# Side-chain swaps in a minibinder for a winged helix protein

The target was a winged helix DNA-binding protein from Oscillospiraceae.

Target sequence: MTEEQIELKSEEYVSVRYMQYSLYEKYAKKFGLGYKSLFVLRMLYTLPEGCTQNDICRSSVITKQTVSAIMKSYLSKGYISMEEITSDRRNKLVKLTEEGRKYADQIIPTIIDAEHQSMAMLGEEKINEMIGLCTRYAENLKTLIK

Starting binder sequence: SKEALAKALDQIFEYFIEQDGRIESEEDKAILEAVLALSESVPATEQDKAELRAFADFAREILEEYNQ

Folding the sequences together gives this model.
Amino acid sequence: MTEEQIELKSEEYVSVRYMQYSLYEKYAKKFGLGYKSLFVLRMLYTLPEGCTQNDICRSSVITKQTVSAIMKSYLSKGYISMEEITSDRRNKLVKLTEEGRKYADQIIPTIIDAEHQSMAMLGEEKINEMIGLCTRYAENLKTLIK
Amino acid sequence: SKEALAKALDQIFEYFIEQDGRIESEEDKAILEAVLALSESVPATEQDKAELRAFADFAREILEEYNQ
Repeated sequence: MTEEQIELKSEEYVSVRYMQYSLYEKYAKKFGLGYKSLFVLRMLYTLPEGCTQNDICRSSVITKQTVSAIMKSYLSKGYISMEEITSDRRNKLVKLTEEGRKYADQIIPTIIDAEHQSMAMLGEEKINEMIGLCTRYAENLKTLIK
Repeated sequence: SKEALAKALDQIFEYFIEQDGRIESEEDKAILEAVLALSESVPATEQDKAELRAFADFAREILEEYNQ
């Protein structure tokens, strides 16, 4: 590929990523949420046994400070509870409360259903190829941007 | 109104969440200072106070980092 062809494909790829992000952000805005708050809510919804703040940070690019702020907001609204883990009192298990699950039930199933159907339309082979290529590209960027 | 204030505070909170707590203007700084002042003066239900306090904690962290 020429340098010009690489630039055009790079711009196309960036546009696709922004379109996907924009779809989530527009959906979340209907509920007064940003993308990051939606992500945290989705993760808690899919983990009925709960997770820690560190688990959320490891599965996202959201900073620890920002995750903490989102967690405190949800706690203040009564949407989550925090329980001590027997082996580590500082590392609390976070779960949706009954009220938090009622709130999330209005929001999260729609996006999960859309994600599942979109993946099913691609099929297993294409899903694995897509994830592998995106992962390799992200790892290349990680070593080159720094 | 009380509902309008709560909605505005939620919108401001999400704005700073999406910026990872960065201040990009003097207006951003002034908004966070106003949130702190409001959190100290508004009598409210325990629920409303908890929500405002959670945002005020975030605002304080943002301002402290900006001033370094």

All structures and all gains or losses in binding were computed predictions, and none was checked by experiment.

## Helix 3 and helix 1 of the binder

The first candidate combined A54P and I62V, both in helix 3, and by the model it was far less likely to bind than the starting design. Binder Ala54 had rested against target Lys72, while Ile62 had only grazed target Gln65. After the swaps, the binder could not be placed reliably on the target. Proline lacks the backbone NH that a helix needs for its hydrogen bonds, which made it the natural suspect, but neither swap was tried alone.

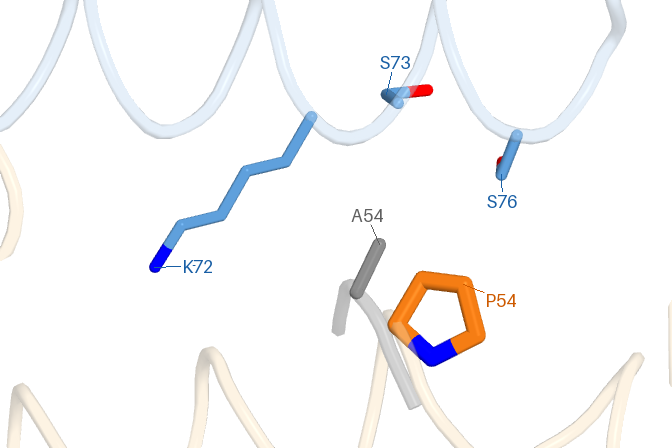
The A54P swap beside target Lys72, Ser73 and Ser76, with the old side chain in gray, the new one in orange and target residues in blue. Here and below, any dashes link polar atoms that lie close in one sampled model; the text counts only contacts that most of the models share.

D10N, in helix 1, was expected to enhance affinity, and this candidate became the running best. Binder Asp10 had formed a salt bridge with target Lys77, whereas Asn10 hydrogen-bonded to the backbone of Gly32 in a target loop. Asparagine is about the size of aspartate, but its neutral amide can donate hydrogen bonds as well as accept them. The backbone bond may have been worth more than the charge pair, since salt bridges exposed to water often contribute little.

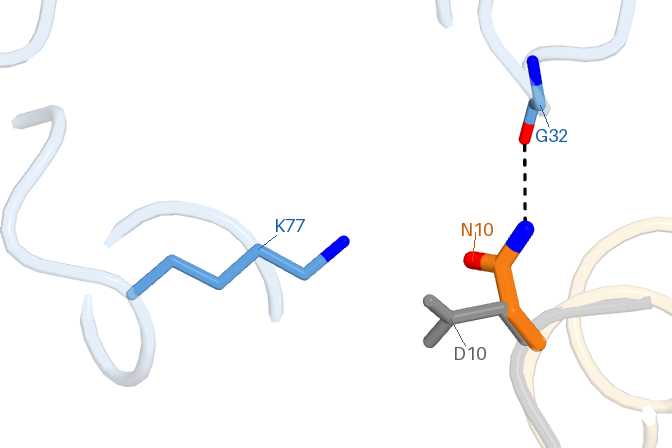
The D10N swap with target Gly32 and Lys77.

Pairing F13Y with E18N in helix 1 made binding much less likely, by the model. Binder Phe13 had lain against target Ala69 and Ser73. Binder Glu18 had fitted against target Gly34, Tyr35 and Lys36, hydrogen-bonding to the backbone of the latter two and to target Tyr21. No dependable complex emerged for the candidate. Asparagine may have been too short to preserve that network, or tyrosine's hydroxyl may have lacked room.

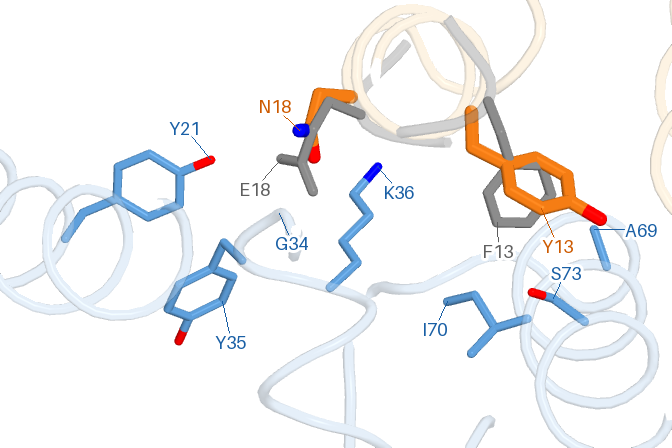
E18N and F13Y laid onto the earlier design's pose, near target Tyr21, Gly34 to Lys36, Ala69, Ile70 and Ser73.

## The binder loop and position 51

The candidate carrying D20N and E51Q was expected to reduce affinity sharply. Asp20, in the loop after binder helix 1, had made a salt bridge with target Lys36 and a hydrogen bond with target Thr66. Asn20 hydrogen-bonded to both and still touched target Thr63, but the charge pairing was gone. In helix 3, Gln51 kept Glu51's contact with target Lys77 and lost the one with Ser76. Each swap removed a negative charge beside a target lysine, so weaker electrostatic attraction was a plausible cause.

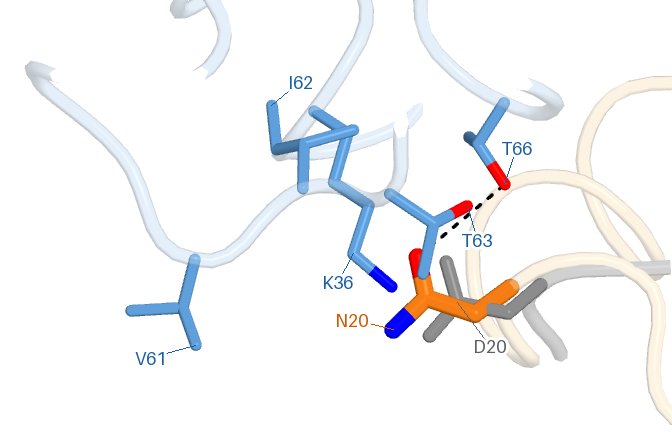
The D20N swap among target Lys36, Val61, Ile62, Thr63 and Thr66.

With E51D and F58K in helix 3, the binder was far less likely to bind, by the model. Glu51 had leaned on target Ser76 and Lys77, and Phe58 on target Gln65 and Ala69, but the candidate had no trustworthy docked position. Aspartate kept the charge at position 51 while shortening the reach, and lysine put a flexible, charged chain in place of an aromatic ring. Either could have spoiled the fit.

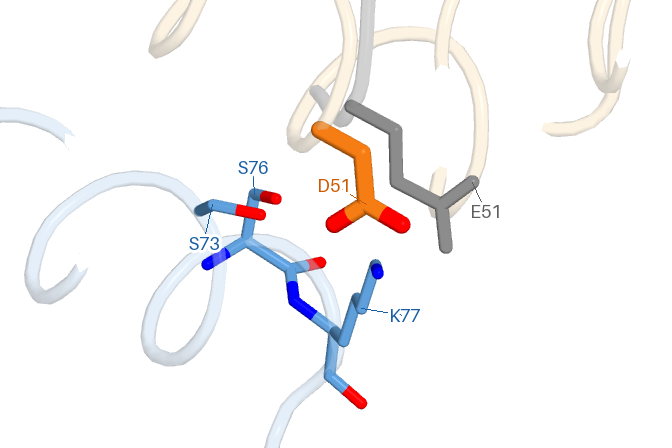
E51D laid onto the earlier design's pose, beside target Ser73, Ser76 and Lys77.

F13K came together with E51G, and a large drop in affinity was expected. Binder Lys13 touched target Ser73 and hydrogen-bonded to it, but lost the ring's contact with target Ala69 and brought a positive charge near target Lys77. Gly51, having no side chain, merely brushed target Ser76. Binder Glu18 also no longer sat near the like-charged target Glu25, but any relief was apparently outweighed by lost packing and new repulsion.

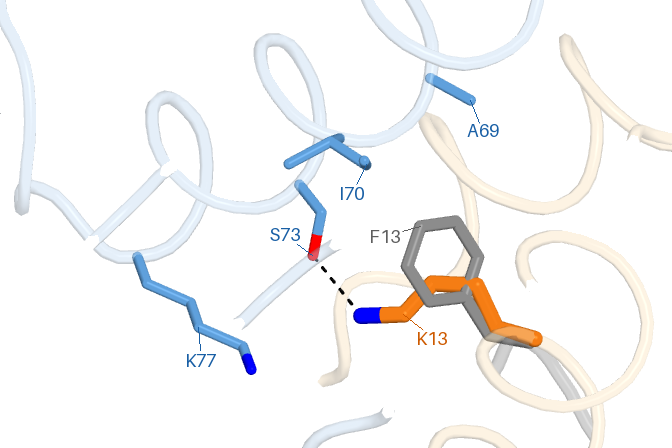
The F13K swap with target Ala69, Ile70, Ser73 and Lys77.

## The contact face of helix 1 and the adjoining loop

The single swap E14V left the binder less likely to bind, by the model. Glu14 had lain against target Leu33 while hydrogen-bonding to target Ser37 and the backbone of target Gly34. Valine retained only the Leu33 contact. Its hydrocarbon side chain cannot form hydrogen bonds, which suggested that the polar tip of glutamate did useful work here.

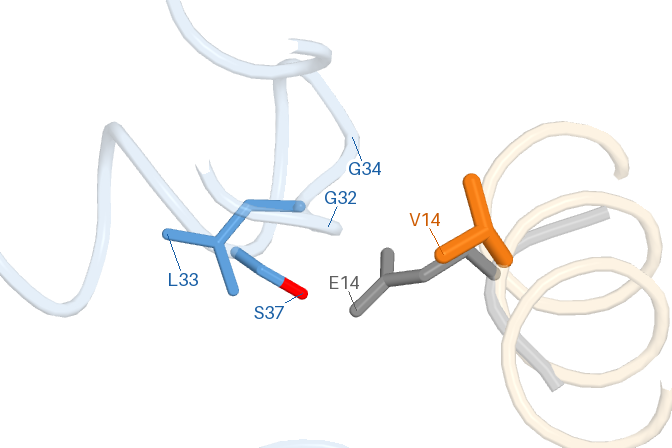
The E14V swap beside target Gly32, Leu33, Gly34 and Ser37.

E18I was expected to reduce affinity greatly. Isoleucine could not reproduce Glu18's hydrogen bonds to target Tyr21 and to the backbone of target Tyr35 and Lys36, and no convincing bound arrangement was found. Those backbone groups lie where a target loop gives way to a helix, a setting in which exposed NH groups often welcome a carboxylate. Covering them with a nonpolar branch would probably leave them without partners.

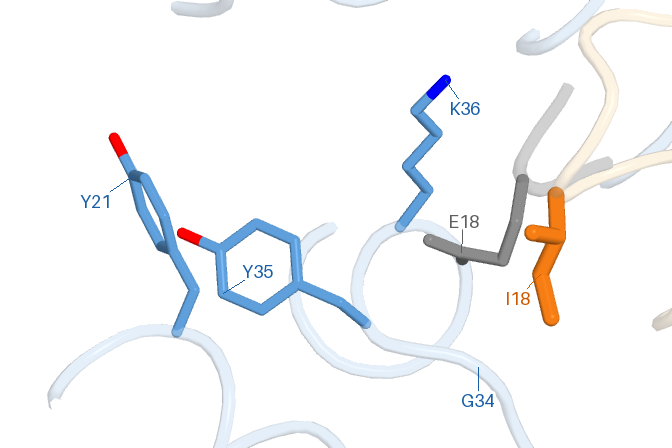
The E18I swap with target Tyr21, Gly34, Tyr35 and Lys36.

By the model, F13G made the binder much less likely to bind. It removed the ring that had covered target Ala69 and Ser73, and the binder's placement became uncertain. Glycine also tends to destabilize helices, so the cost may have come from both missing surface and a looser helix 1.

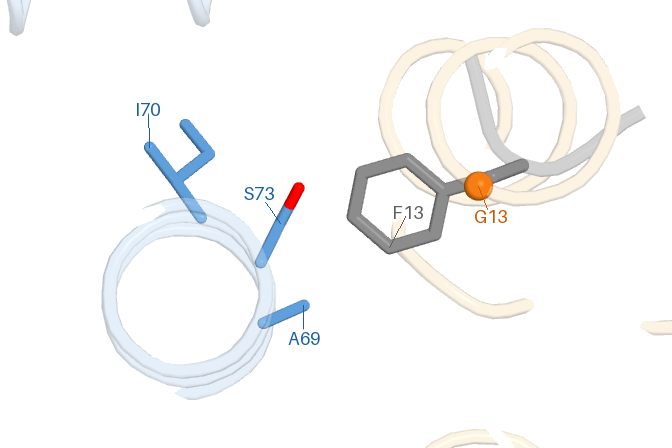
The F13G swap opposite target Ala69, Ile70 and Ser73.

E24Q, in the binder loop, was expected to leave affinity about the same, and the running best did not change. Neither Glu24 nor Gln24 made a lasting contact with the target, consistent with the flat result. The close approach of binder Glu18 to target Glu25 disappeared, with no evident benefit.

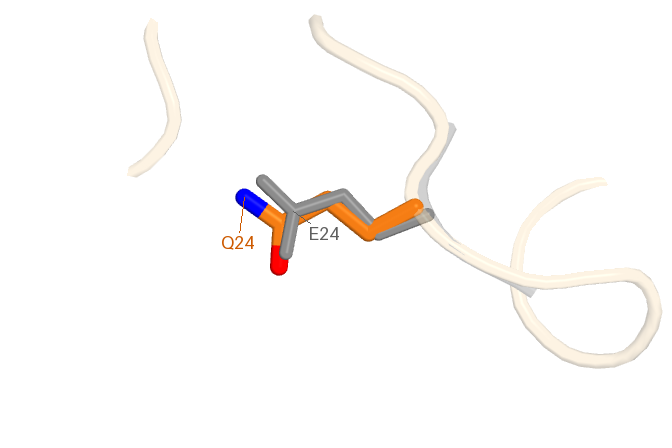
The E24Q swap, with no target residue near enough to be drawn.

Next came F13M, which was far less likely to bind, by the model. Methionine touched target Ala69 and Ser73 just as phenylalanine had, and binder Asn10 even gained a hydrogen bond to target Lys77. The contacts therefore did not explain the result. One inference, which also fitted the lysine and glycine candidates, was that this site favored a broad, rigid ring. Reaching the same neighbors need not mean fitting them equally well.

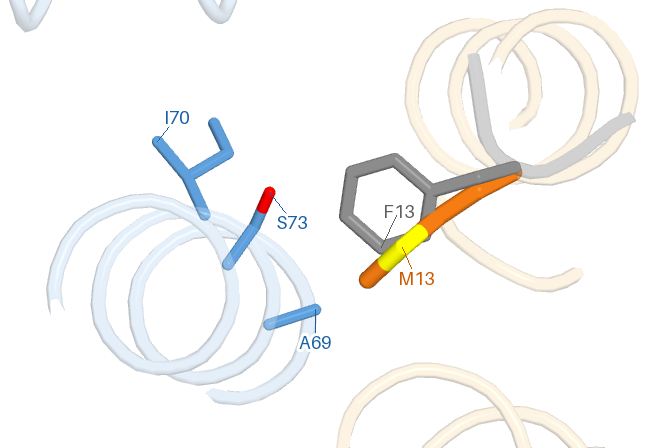
The F13M swap with target Ala69, Ile70 and Ser73.

E18F in helix 1, combined with E65T in helix 3, was expected to reduce affinity steeply. Binder Glu65 had made only glancing contact with target Gln65, whereas Glu18 had held the network around target Tyr21, Tyr35 and Lys36. The candidate yielded no reliable complex. Given the E18I result, losing the carboxylate at position 18 seemed the likelier cause, although E65T could have contributed.

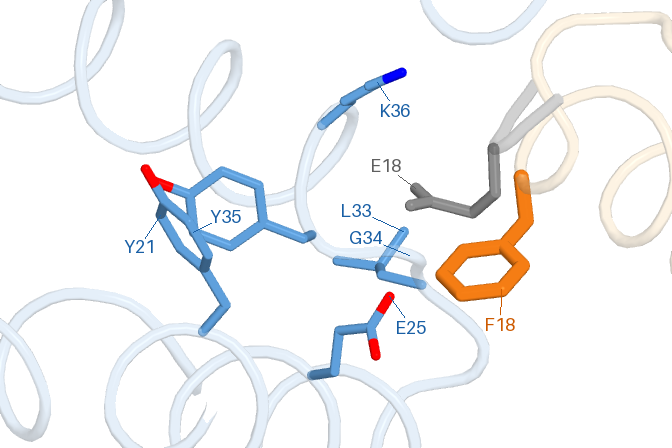
The E18F swap near target Tyr21, Glu25 and Leu33 to Lys36.

A candidate with E14Y and D20T was much less likely to bind, by the model. The swaps removed the carboxylates that had engaged target Gly34 and Ser37 from position 14, and target Lys36 and Thr66 from position 20. Where the altered binder would sit was unclear. Tyrosine may have been too bulky beside the target loop, and threonine cannot form a salt bridge, but their effects could not be separated.

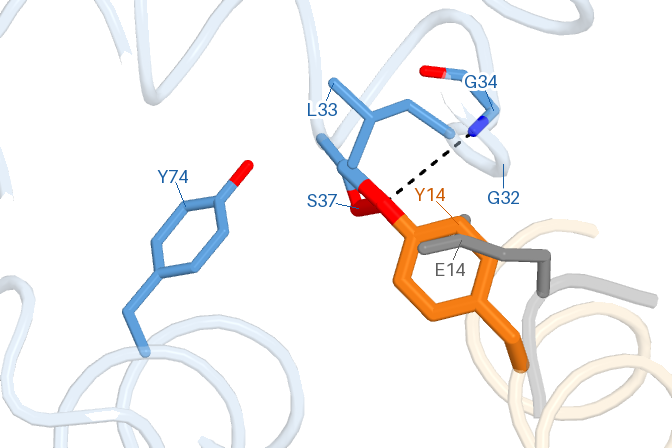
The E14Y swap with target Gly32, Leu33, Gly34, Ser37 and Tyr74.

## Positions across helices 1 and 3

I12S in helix 1 and Q47K in helix 3 were together expected to enhance affinity, and both joined D10N in the running best. Position 12 had no persistent target contact before or after. Gln47 had hydrogen-bonded to the backbone of target Ser76, while Lys47 found no regular partner. Elsewhere, binder Asn10 gained a hydrogen bond to target Lys77, and binder Ile17 lost its contacts with target Lys36 and Thr66. The binder may have settled a little differently, but the contacts gave no clear reason for the gain, and neither swap could take the credit alone.

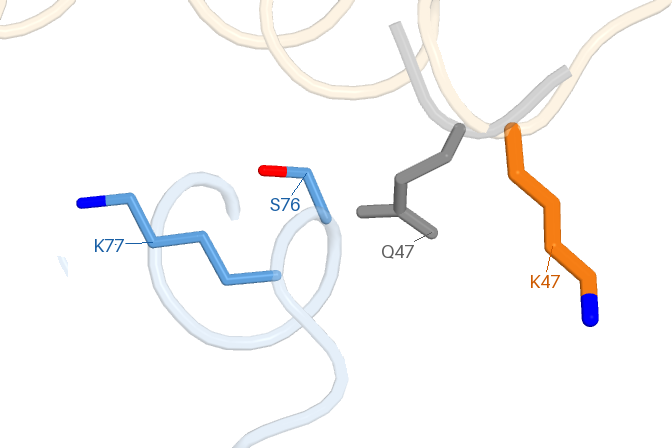
The Q47K swap near target Ser76 and Lys77.

E18L with A54V made binding far less likely than for the new running best, by the model. No well-defined complex was obtained. Leucine, like isoleucine and phenylalanine, could not supply Glu18's side-chain hydrogen bonds to target Tyr21, Tyr35 and Lys36. Valine also added a branch where Ala54 had met target Lys72, and it suits a helix less well than alanine does, so both swaps may have mattered.

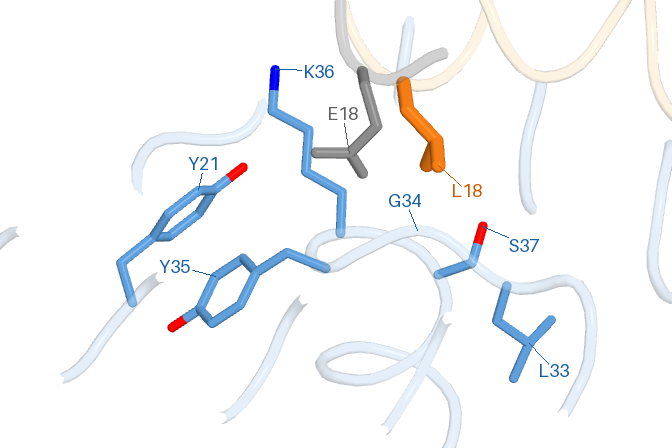
E18L laid onto the earlier design's pose, near target Tyr21 and Leu33 to Ser37.

## Helix 3 against the target's Gln65 to Lys77 stretch

E24Q returned alongside E51Y, giving a candidate that was more likely to bind, by the model, and both swaps were carried forward. Binder position 24 still had no stable contact with the target. Glu51 had touched target Ser76 and Lys77, while Tyr51 lay against Lys77 only. Because E24Q alone had made little difference in an earlier design, tyrosine was the more probable source of the gain. An aromatic ring can offer a broad surface to the hydrocarbon stem of a lysine, which may have been the advantage here.

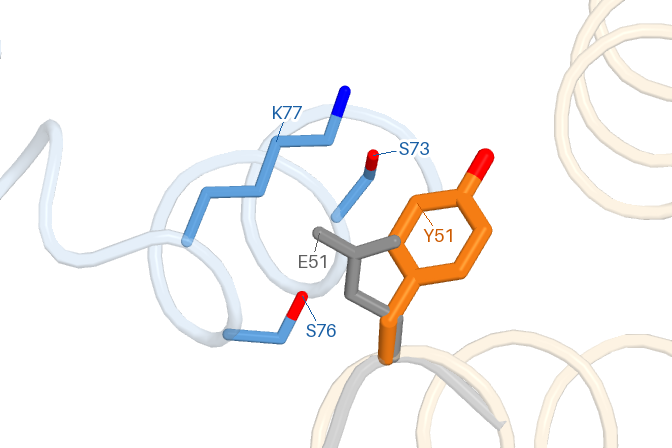
The E51Y swap beside target Ser73, Ser76 and Lys77.

Y51V plus A54F was expected to reduce affinity. Val51 touched both Ser76 and Lys77 of the target, and Phe54 extended beyond alanine's contact with target Lys72 to reach Ser73 and Ser76. Binder Ile17 also regained target Lys36 and Thr66. However, packing was lost between binder Glu18 and target Tyr35, binder Ala50 and target Ser76, and binder Phe58 and target Gln65. Moving the bulk along helix 3 may have bought local contacts at the expense of the wider fit.

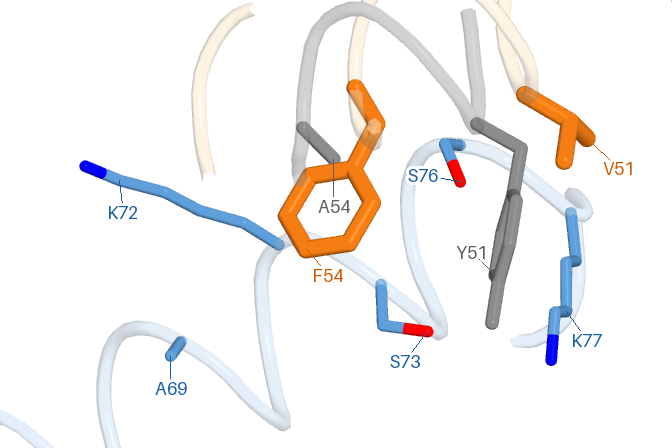
A54F and Y51V with target Ala69, Lys72, Ser73, Ser76 and Lys77.

The candidate bearing A54T and D57N was much less likely to bind, by the model. Thr54 still met target Lys72, but Asn57 lost the faint contact that Asp57 had made with that lysine. Binder Ala50 came away from target Ser76, while binder Ile17 picked up target Lys36, Thr66 and Ala69. These modest shifts did not readily explain so large a drop. A branched residue in the helix and one less negative charge near target Lys72 were both possible causes.

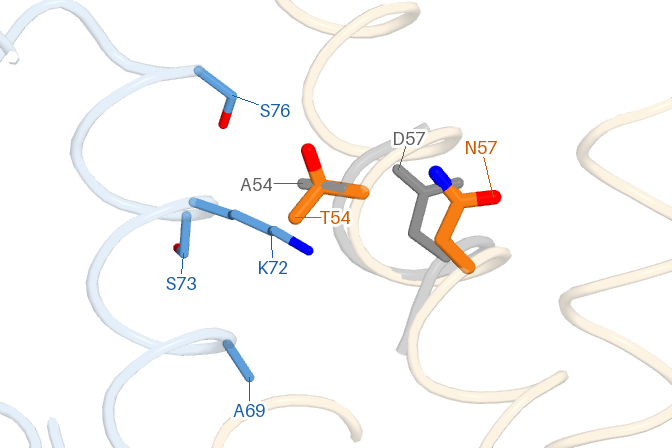
A54T and D57N near target Ala69, Lys72, Ser73 and Ser76.

For A50F with F58Q, a large reduction in affinity was expected. Binder Ala50 had nestled against target Ser76, yet the bigger Phe50 held no consistent contact. Gln58 kept Phe58's contact with target Ala69 but lost the one with Gln65. Binder Ile17 again recovered target Lys36 and Thr66, which apparently could not make up for the thinner packing along helix 3.

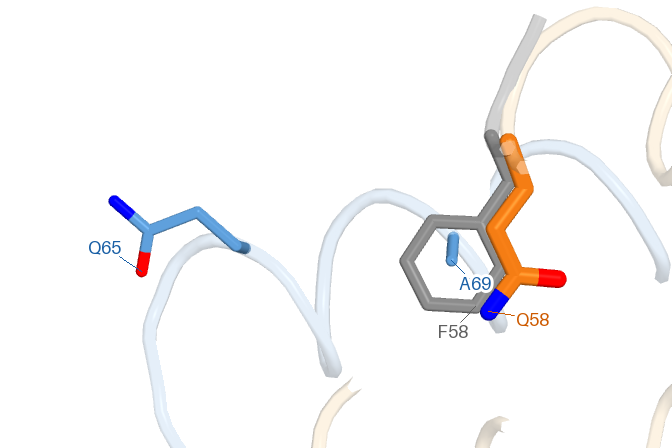
The F58Q swap with target Gln65 and Ala69.

## The interface as a whole

The best design overall carried D10N, I12S, E24Q, Q47K and E51Y. By the model, it was far more likely to bind than the starting design, and its interface was predicted with confidence.

Final binder sequence: SKEALAKALNQSFEYFIEQDGRIQSEEDKAILEAVLALSESVPATEKDKAYLRAFADFAREILEEYNQ

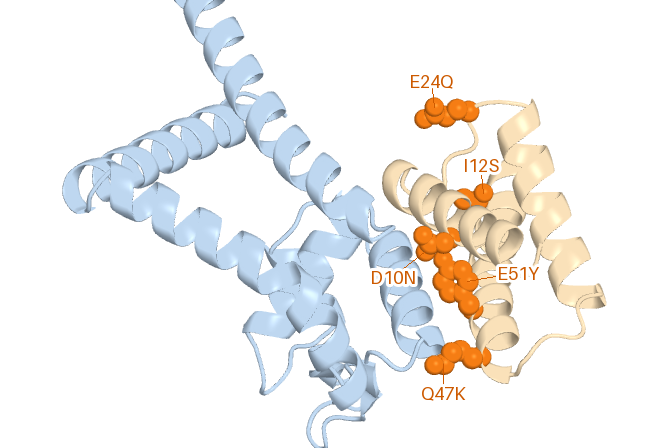
The whole final complex, with the target in pale blue, the binder in pale orange and the side chains that differ from the start as orange spheres.

On binder helix 1, the predictions favored polar side chains able to bond to the target's backbone between Gly32 and Lys36. Single swaps supported asparagine over aspartate at position 10, and glutamate over a branched hydrocarbon at positions 14 and 18. Glu18 was especially sensitive, despite its proximity to target Glu25. Position 13 favored phenylalanine against target Ser73, and even methionine was a poor substitute. In the binder loop, the predictions favored keeping Asp20 paired with target Lys36 and Thr66, though it was only ever changed alongside another residue.

On helix 3, the favored arrangement had alanines at positions 50 and 54, Tyr51 against target Lys77, and Phe58 against target Gln65 and Ala69. Binder Glu61, which was never varied, formed a salt bridge with target Lys72 in the final design. All helix 3 swaps came in pairs, so these preferences were less certain individually.

The predictions argued against making Glu14 or Glu18 nonpolar and against removing the Phe13 ring. More tentatively, they argued against neutralizing Asp20, replacing Phe58 with a polar residue, or enlarging Ala50 or Ala54. Added contacts were a poor guide on their own, since binder Ile17 lost some in a candidate with better predicted binding and regained them in candidates predicted to do worse.